Client: The target is a response regulator receiver protein from Rhodobacterales: MTKVLIVDDSPEDTEMLRRFCSELPSCVIETAASGSEGVARFEKWHADCVLLDYHLADNNGLSVLADLKARDPFVPVIVLSGRGSEELAAATMKAGATRYLTKRGLSLDMLRTAIEASIRWMQHAALSQRK

The starting design is a 94-residue minibinder: MSEKWKEAIEKLKERLEELQDEGTVILENSVDGVFFLDYVISGTPFKVFGAPSSKEVHLLFPDREFVFKVDPDDPDSVERMLDRVVEEIKKAAQ

A model of the two together, with the target as the first chain:
């Protein structure tokens, strides 16, 4: 069972992401419509992966990413934006996101692979740190 | 400059595909020359990303990272970056 938390204040984008995640085997989905709600929900419902919109009305995605990582440094976080930029992509990876994706052209296969890869990445990171 | 950067990235992809004894491309995307490549080789996950404005290629493993400066207009600089990326991946895969 894979627990996915979607943090996105766009109802349309949230619905798209929820539909993609519902096609994943054994996937349980929760959503948050703001950064603050997303962090609060993560504290109670420790997701296996977080899909985080960069542009949130109450906060930016990097601030939310930092808050999530403060709660669990090994939580996989995939940052999404409507359109990409070189600066945003680099900033999100340096801030500890496991992946950066654009919503434009996003497919089910891309999202499935990103979620699976991000969980695997953080599992390796956690094992390396326990050495 | 943009064209030379794209050529360098294609060479990098070719070199990484030559390491495909146990490796697989997990995810790839790019926008205007900014690229992300996720790979798993011999059970070891790694990422490569870079952008033409910084002239940097970043090689990430879960526990360490390497940054290589590259001049896309200098074929020797490109080849040195490619050799270093491949070398570090091979070390990590051992």
């Amino acid at each position: 069972m894979t627990k996915v938390l979607i943090v996105d204040d766009s109802p349309e984008d949230t619905e798209m992401l929820r539909r993609f995640c519902s096609e994943l085997p054994s996937c349980v989905i929760e959503t948050a419509a703001s950064g603050s709600e997303g962090v609060a929900r993560f504290e109670k419902w420790h997701a296996d992966c977080v899909l985080l919109d960069y542009h949130l009305a109450d906060n930016n995605g990097l601030s939310v990413l930092a808050d999530l990582k403060a709660r669990d440094p090994f939580v996989p976080v995939i940052v999404l934006s409507g359109r990409g930029s070189e600066e945003l992509a680099a900033a999100t990876m340096k801030a500890g996101a496991t992946r950066y994706l654009t919503k434009r052209g996003l497919s089910l296969d891309m999202l499935r692979t990103a979620i699976e890869a991000s969980i695997r990445w953080m599992q390796h990171a956690a094992l390396s740190q326990r050495k | 400059m943009s064209e030379k950067w794209k050529e360098a990235i294609e060479k990098l992809k070719e070199r990484l595909e030559e390491l495909q004894d146990e490796g697989t491309v997990i995810l790839e995307n790019s926008v205007d020359g900014v690229f992300f490549l996720d790979y798993v080789i011999s059970g070891t996950p790694f990422k490569v990303f870079g952008a033409p404005s910084s002239k940097e290629v970043h090689l990430l493993f879960p526990d360490r990272e390497f940054v290589f400066k590259v001049d896309p207009d200098d074929p020797d600089s490109v080849e040195r970056m490619l050799d270093r990326v491949v070398e570090e991946i091979k070390k990590a895969a051992q």

Consultant: Every structure and binding outcome here is a computed prediction, and none has been measured.

Client: The first mutant has Leu27Phe and Asp38Leu. The binder's Leu27 rests against target Arg99, and Asp38 forms a salt bridge with that arginine. What happens?

Consultant: Predicted binding is weaker, so the parent stays. The mutant has no reliable placement on the target. Losing the salt bridge is a plausible cause, though the larger ring could also matter.

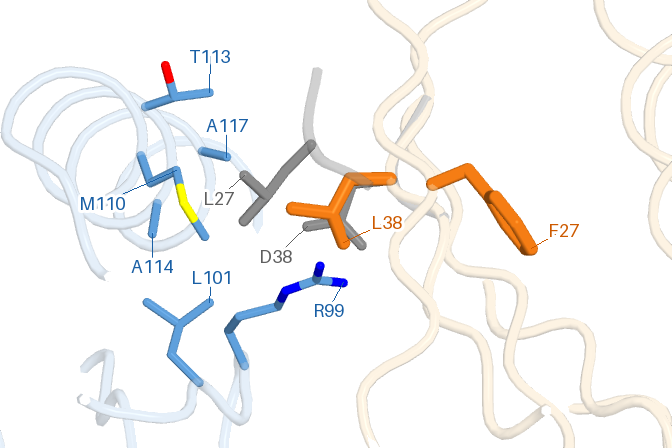
Leu27Phe and Asp38Leu near target Arg99 and Leu101, with old side chains gray, new ones orange and target residues blue. Each close-up shows one of several predicted models, with close polar atoms joined by dashes; the text follows the consensus of the predictions, so the two can differ.

Client: What about Asp38Ser with Lys47Glu? Asp38 pairs with target Arg99, while Lys47 lies against target Met93 and Trp121 and hydrogen-bonds to the Thr98 backbone.

Consultant: That scores far below the parent, again without a trustworthy pose. Serine cannot form the salt bridge and glutamate cannot donate lysine's hydrogen bond, so two neighboring anchors probably go at once.

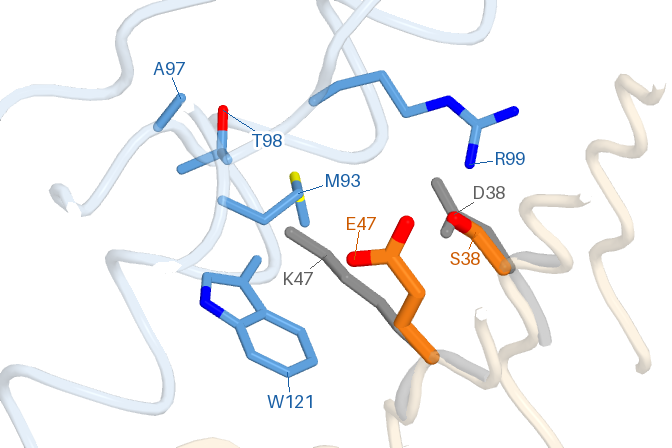
Lys47Glu and Asp38Ser beside target Met93, Thr98, Arg99 and Trp121.

Client: And Asp38Lys with Ser53Asn? Besides the partner of target Arg99, this replaces a loop serine that hydrogen-bonds to target Glu86 through both backbone and side chain.

Consultant: Predicted affinity falls. The pose is too uncertain to read, but a lysine facing target Arg99 would likely turn attraction into repulsion.

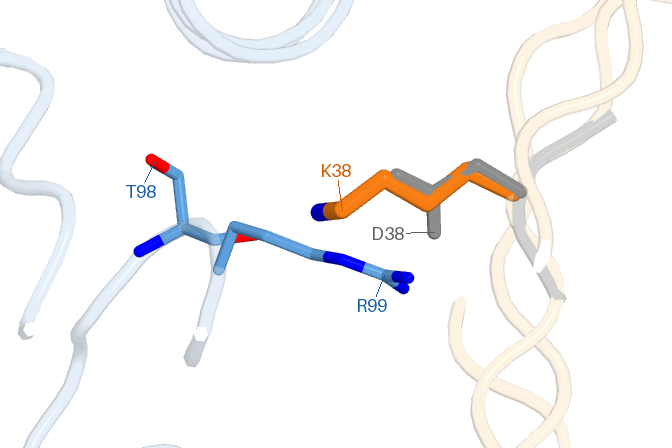
Asp38Lys beside target Thr98 and Arg99.

Client: Next come Ile26Thr and Leu27Glu. Ile26 only grazes target Ala117 and Arg120, and Leu27 leans on target Arg99.

Consultant: Predicted binding is about unchanged, and the parent is kept. Thr26 now meets target Arg99, while Glu27 has no lasting contact. Binder Asn29 trades its hydrogen bond to Arg99 for contact with target Met110, and binder Val31 reaches target Gly84 and Ser85. The gains and losses may cancel.

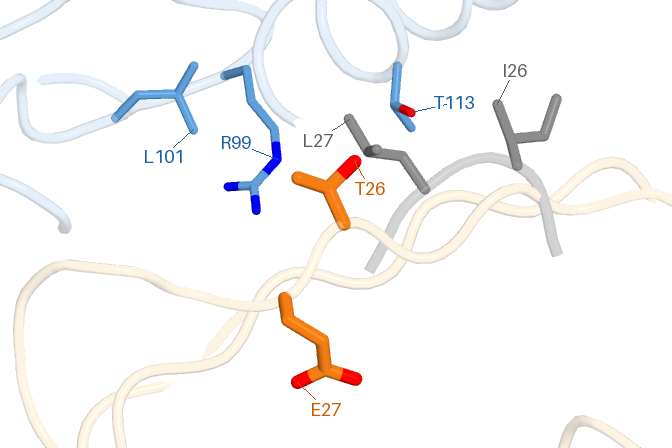
Leu27Glu and Ile26Thr near target Arg99, Leu101 and Thr113.

Client: How do Asp32Val and Ser53Lys fare? Both are in loops, where Asp32 has no stable partner and Ser53 hydrogen-bonds to target Glu86.

Consultant: This mutant is expected to be a much stronger binder and becomes the parent. Val32 settles against target Gly84 and Ser85. Lys53 keeps the backbone bond to Glu86 and lies along it. Binder Ser54 gains a hydrogen bond to Glu86 too, and the backbone of binder Phe46 bonds to target Trp121. Valine is easier to bury than a charged aspartate, which may help seat the binder, but either edit could be responsible.

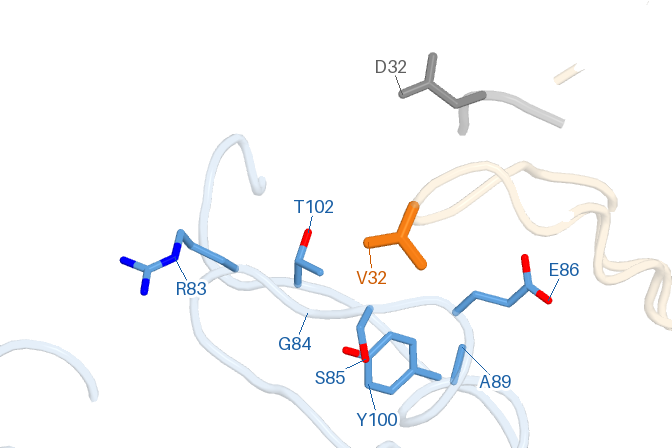
Asp32Val beside target Gly84, Ser85 and Glu86.

Client: On that parent, what do Leu27Gly and Asn29Gly do? Leu27 touches target Arg99 and Ala117, and Asn29 hydrogen-bonds to Arg99.

Consultant: The mutant is predicted to bind worse. Gly27 hardly reaches the arginine, and Gly29 holds nothing. Similar contacts were lost harmlessly in the Leu27Glu mutant, so the cost may come from gaining no replacements, or from glycines loosening the strand.

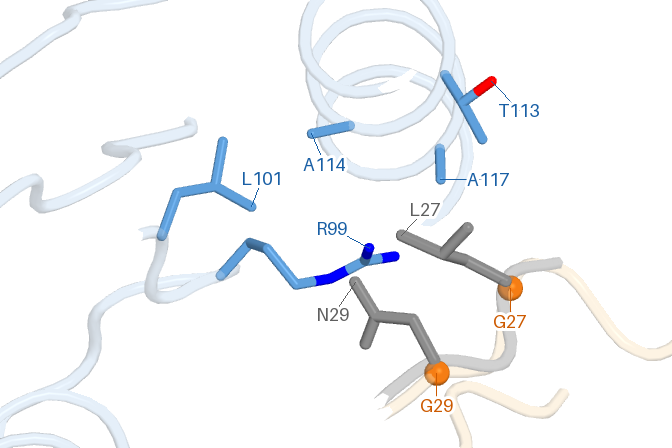
Leu27Gly and Asn29Gly near target Arg99 and Ala117.

Client: Consider Val31Phe with Glu65Asp. Val31 sits against target Tyr100 and Leu101, and Glu65 just brushes target Lys94.

Consultant: It scores below the parent. Phe31 touches target Gly84, Ser85, Tyr100 and Thr102, while Asp65 has no steady partner. The binder shifts, losing contacts with target Ala117 and the one between its Val32 and Gly84. The ring may need more room than the earlier pose allows.

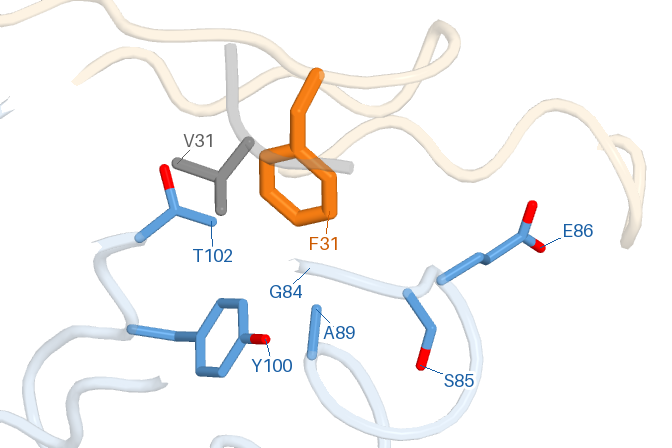
Val31Phe among target Gly84, Ser85, Tyr100 and Thr102.

Client: What of Phe36Thr and Lys53His? Phe36 covers target Met93 and Arg99, and Lys53 holds target Glu86.

Consultant: Predicted affinity falls sharply. Thr36 keeps Arg99 but loses Met93. His53 adds a hydrogen bond to Glu86 as binder Ser54 loses one, and binder Lys47 ends up near the like charge of Arg99. Lost aromatic packing on methionine is a likely contributor.

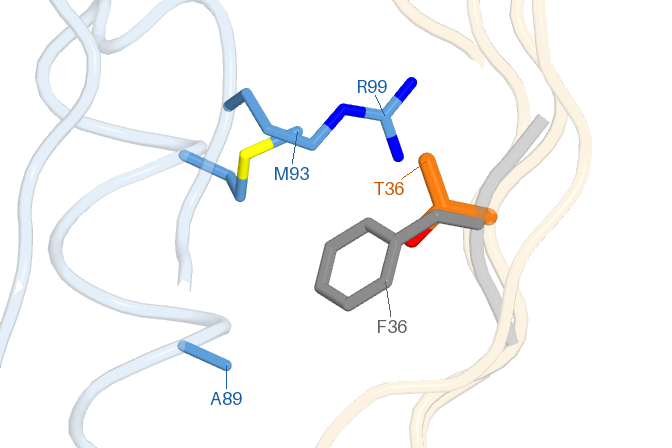
Phe36Thr near target Ala89, Met93 and Arg99.

Client: Then Val32Ala with Phe49Leu? Val32 meets target Gly84 and Ser85, and Phe49 rests on target Ala90 and Met93.

Consultant: This is expected to be a weaker binder. Ala32 keeps both partners, but Leu49 reaches only Met93. The smaller side chains probably cover the target less fully, despite some new packing elsewhere.

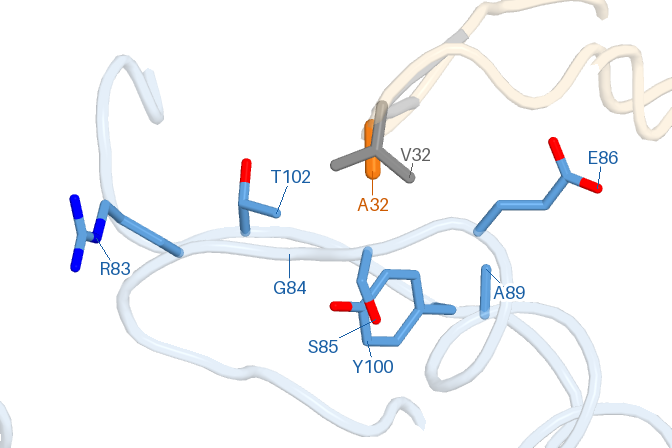
Val32Ala beside target Gly84 and Ser85.

Client: How about Ile26Met and Phe36Asp? In this parent Ile26 lies against target Ala117 and Arg120, and Phe36 against target Met93 and Arg99.

Consultant: Predicted binding is weaker. Met26 loses its hold, Asp36 forms a salt bridge with Arg99 but leaves Met93, and the pose moves. The new charge pair apparently cannot repay the lost nonpolar contact.

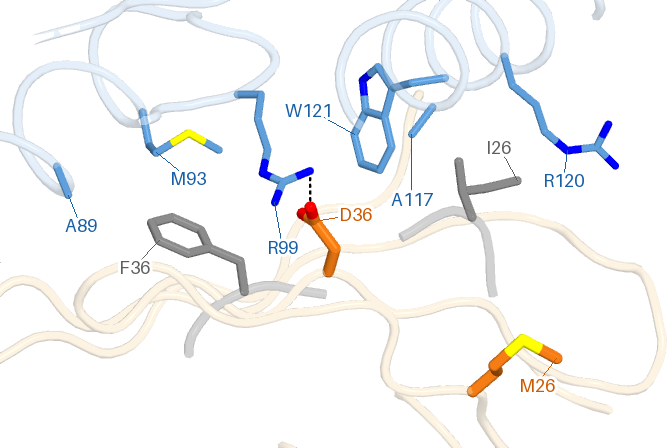
Phe36Asp and Ile26Met near target Met93, Arg99, Ala117 and Arg120.

Client: And Ala51Asn with Glu65Tyr? Ala51 is tucked against target Glu86, and Glu65 skims target Lys94.

Consultant: The pair scores far below the parent. Tyr65 lies on Lys94, but Asn51 only grazes target Glu86 and Ala90, and binder Lys53 and Ser54 lose their backbone bonds to Glu86. A side chain larger than alanine may push that loop away.

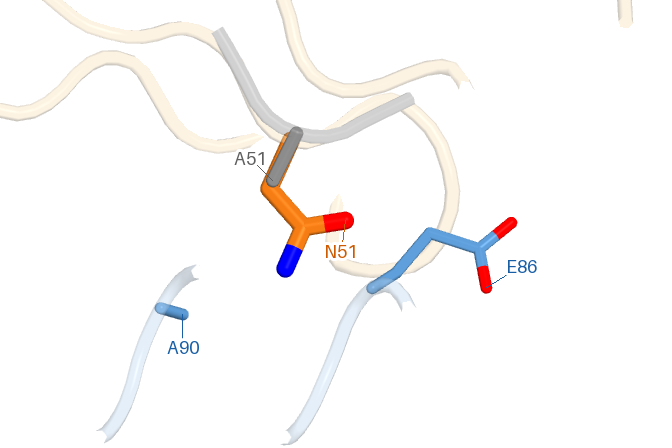
Ala51Asn beside target Glu86 and Ala90.

Client: What follows from His58Asn and Glu65Gln? His58 presses on target Lys94, which Glu65 scarcely reaches.

Consultant: Predicted affinity rises, and both edits are carried forward. Asn58 largely withdraws from Lys94, while Gln65 lies against it and hydrogen-bonds to its backbone. That lysine also gains packing from binder Phe49 and a salt bridge with binder Glu56. Unlike glutamate, glutamine can donate to a backbone carbonyl, and the smaller Asn58 may make room, though their shares cannot be separated.

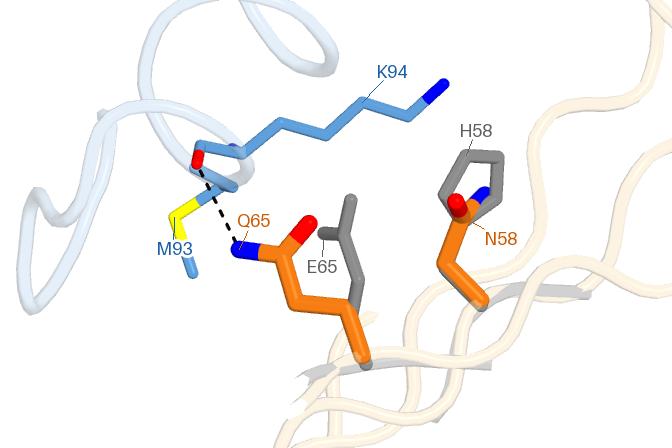
Glu65Gln and His58Asn near target Met93 and Lys94.

Client: Now Lys47Leu and Gln65Ile. Lys47 touches target Met93, Thr98 and Trp121 and bonds to the Thr98 backbone, as Gln65 does to that of target Lys94.

Consultant: The mutant is predicted to bind much worse. Leu47 makes only glancing contact with those partners, and Ile65 touches Lys94 without a hydrogen bond. Both sites seem to favor a donor that reaches the target's backbone.

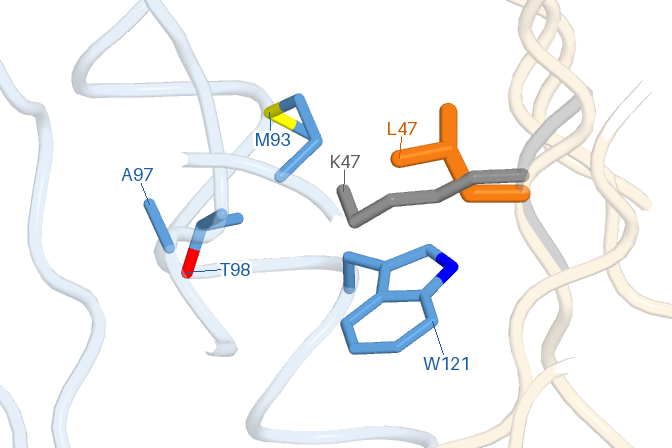
Lys47Leu among target Met93, Thr98 and Trp121.

Client: What about Ser30Glu with Phe36Glu? Ser30 has no regular partner, and Phe36 sits on target Met93.

Consultant: Predicted affinity falls. Glu30 stays unengaged, Glu36 swaps Met93 for a salt bridge with target Arg99, and binder Asn29 loses its bond to that arginine. As with aspartate, charge seems a poor substitute for the ring.

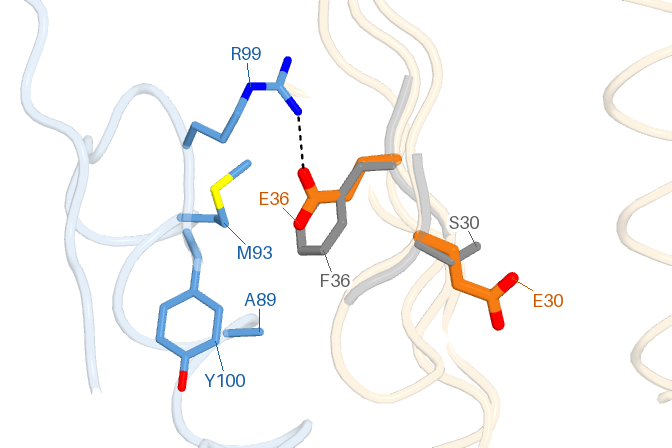
Phe36Glu and Ser30Glu with target Met93, Arg99 and Tyr100.

Client: And Val34Asn with Val40Ile? Val34 contacts target Glu86, and Val40 target His124.

Consultant: Predicted binding is far weaker. Both new residues keep those partners, so the local contacts don't explain it. Elsewhere, binder Ile26 and Asp38 come off target Trp121. Asparagine suits a strand less well than valine and might disturb the sheet.

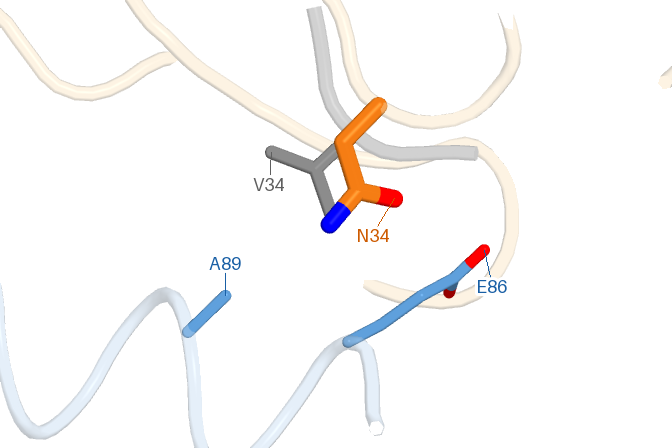
Val34Asn beside target Glu86 and Ala89.

Client: How do Val32Leu and Val34Phe compare? Val32 lies on target Gly84 and Ser85, and Val34 on target Glu86.

Consultant: Together they score far below the parent. Leu32 keeps its partners, but Phe34 moves to target Ala89 and Ala90. Binder Ile26 loses target Ala117 and Trp121, and binder Asn29 its bond to target Arg99. The added bulk may lever the first strand out of place.

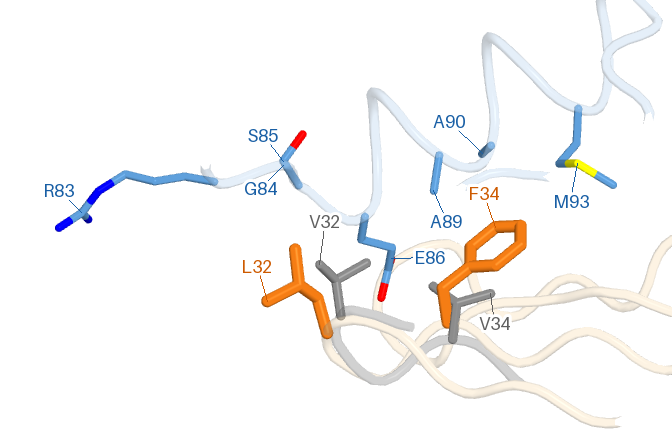
Val32Leu and Val34Phe near target Gly84, Ser85, Glu86, Ala89 and Ala90.

Client: What about Val32Tyr and Gln65Trp? Val32 touches that same target loop, and Gln65 bonds to the backbone of target Lys94.

Consultant: This is expected to be a much weaker binder. Tyr32 keeps the loop contacts, bonds to the backbone of target Gly84 and reaches target Tyr100. Trp65 rests on Lys94 without the hydrogen bond, and binder Ile26 and Ser54 lose contacts. The large rings probably fit locally at the expense of the wider interface.

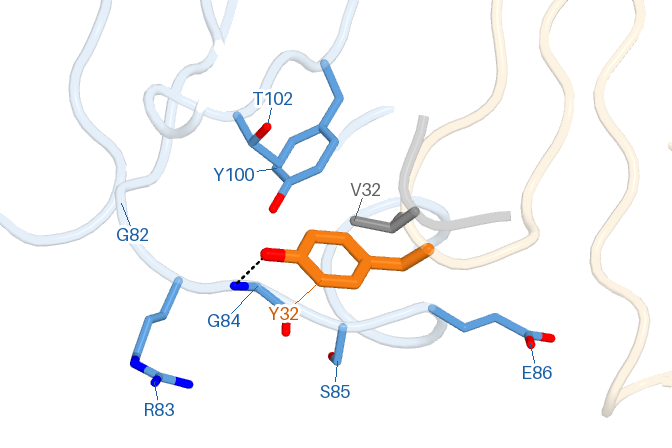
Val32Tyr beside target Gly84, Ser85 and Tyr100.

Client: Which design is best overall?

Consultant: The one carrying Asp32Val, Ser53Lys, His58Asn and Glu65Gln. It is predicted to bind far better than the start, with a confidently modelled interface: MSEKWKEAIEKLKERLEELQDEGTVILENSVVGVFFLDYVISGTPFKVFGAPKSKEVNLLFPDRQFVFKVDPDDPDSVERMLDRVVEEIKKAAQ

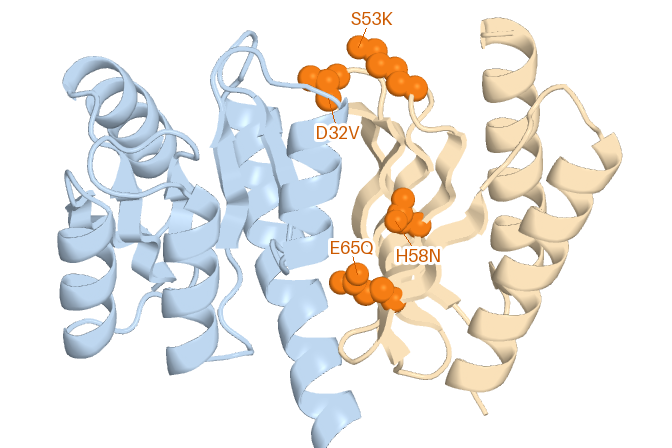
The whole final complex, with the target pale blue, the binder pale orange and side chains that differ from the start as orange spheres.

Client: So what does this target want from a binder?

Consultant: The edits came in pairs, so lessons about single positions are inferences. The predictions favor aromatic rings at binder positions 36 and 49 over target Met93, with polar anchors around them. Binder Asp38 pairs with target Arg99, and binder Glu56 with target Lys94. Binder Lys47 and Gln65 donate hydrogen bonds to the target backbone at Thr98 and Lys94, with a compact Asn58 alongside.

Around target Gly84 to Glu86 and Tyr100, they favor modest nonpolar side chains: valines at binder positions 31, 32 and 34, and alanine at 51, with the backbone of 53 and 54 holding Glu86. They disfavor extra bulk in that region, glycines in the first strand, small or acidic replacements for Phe36, and giving up the charge at 38 or the donors at 47 and 65.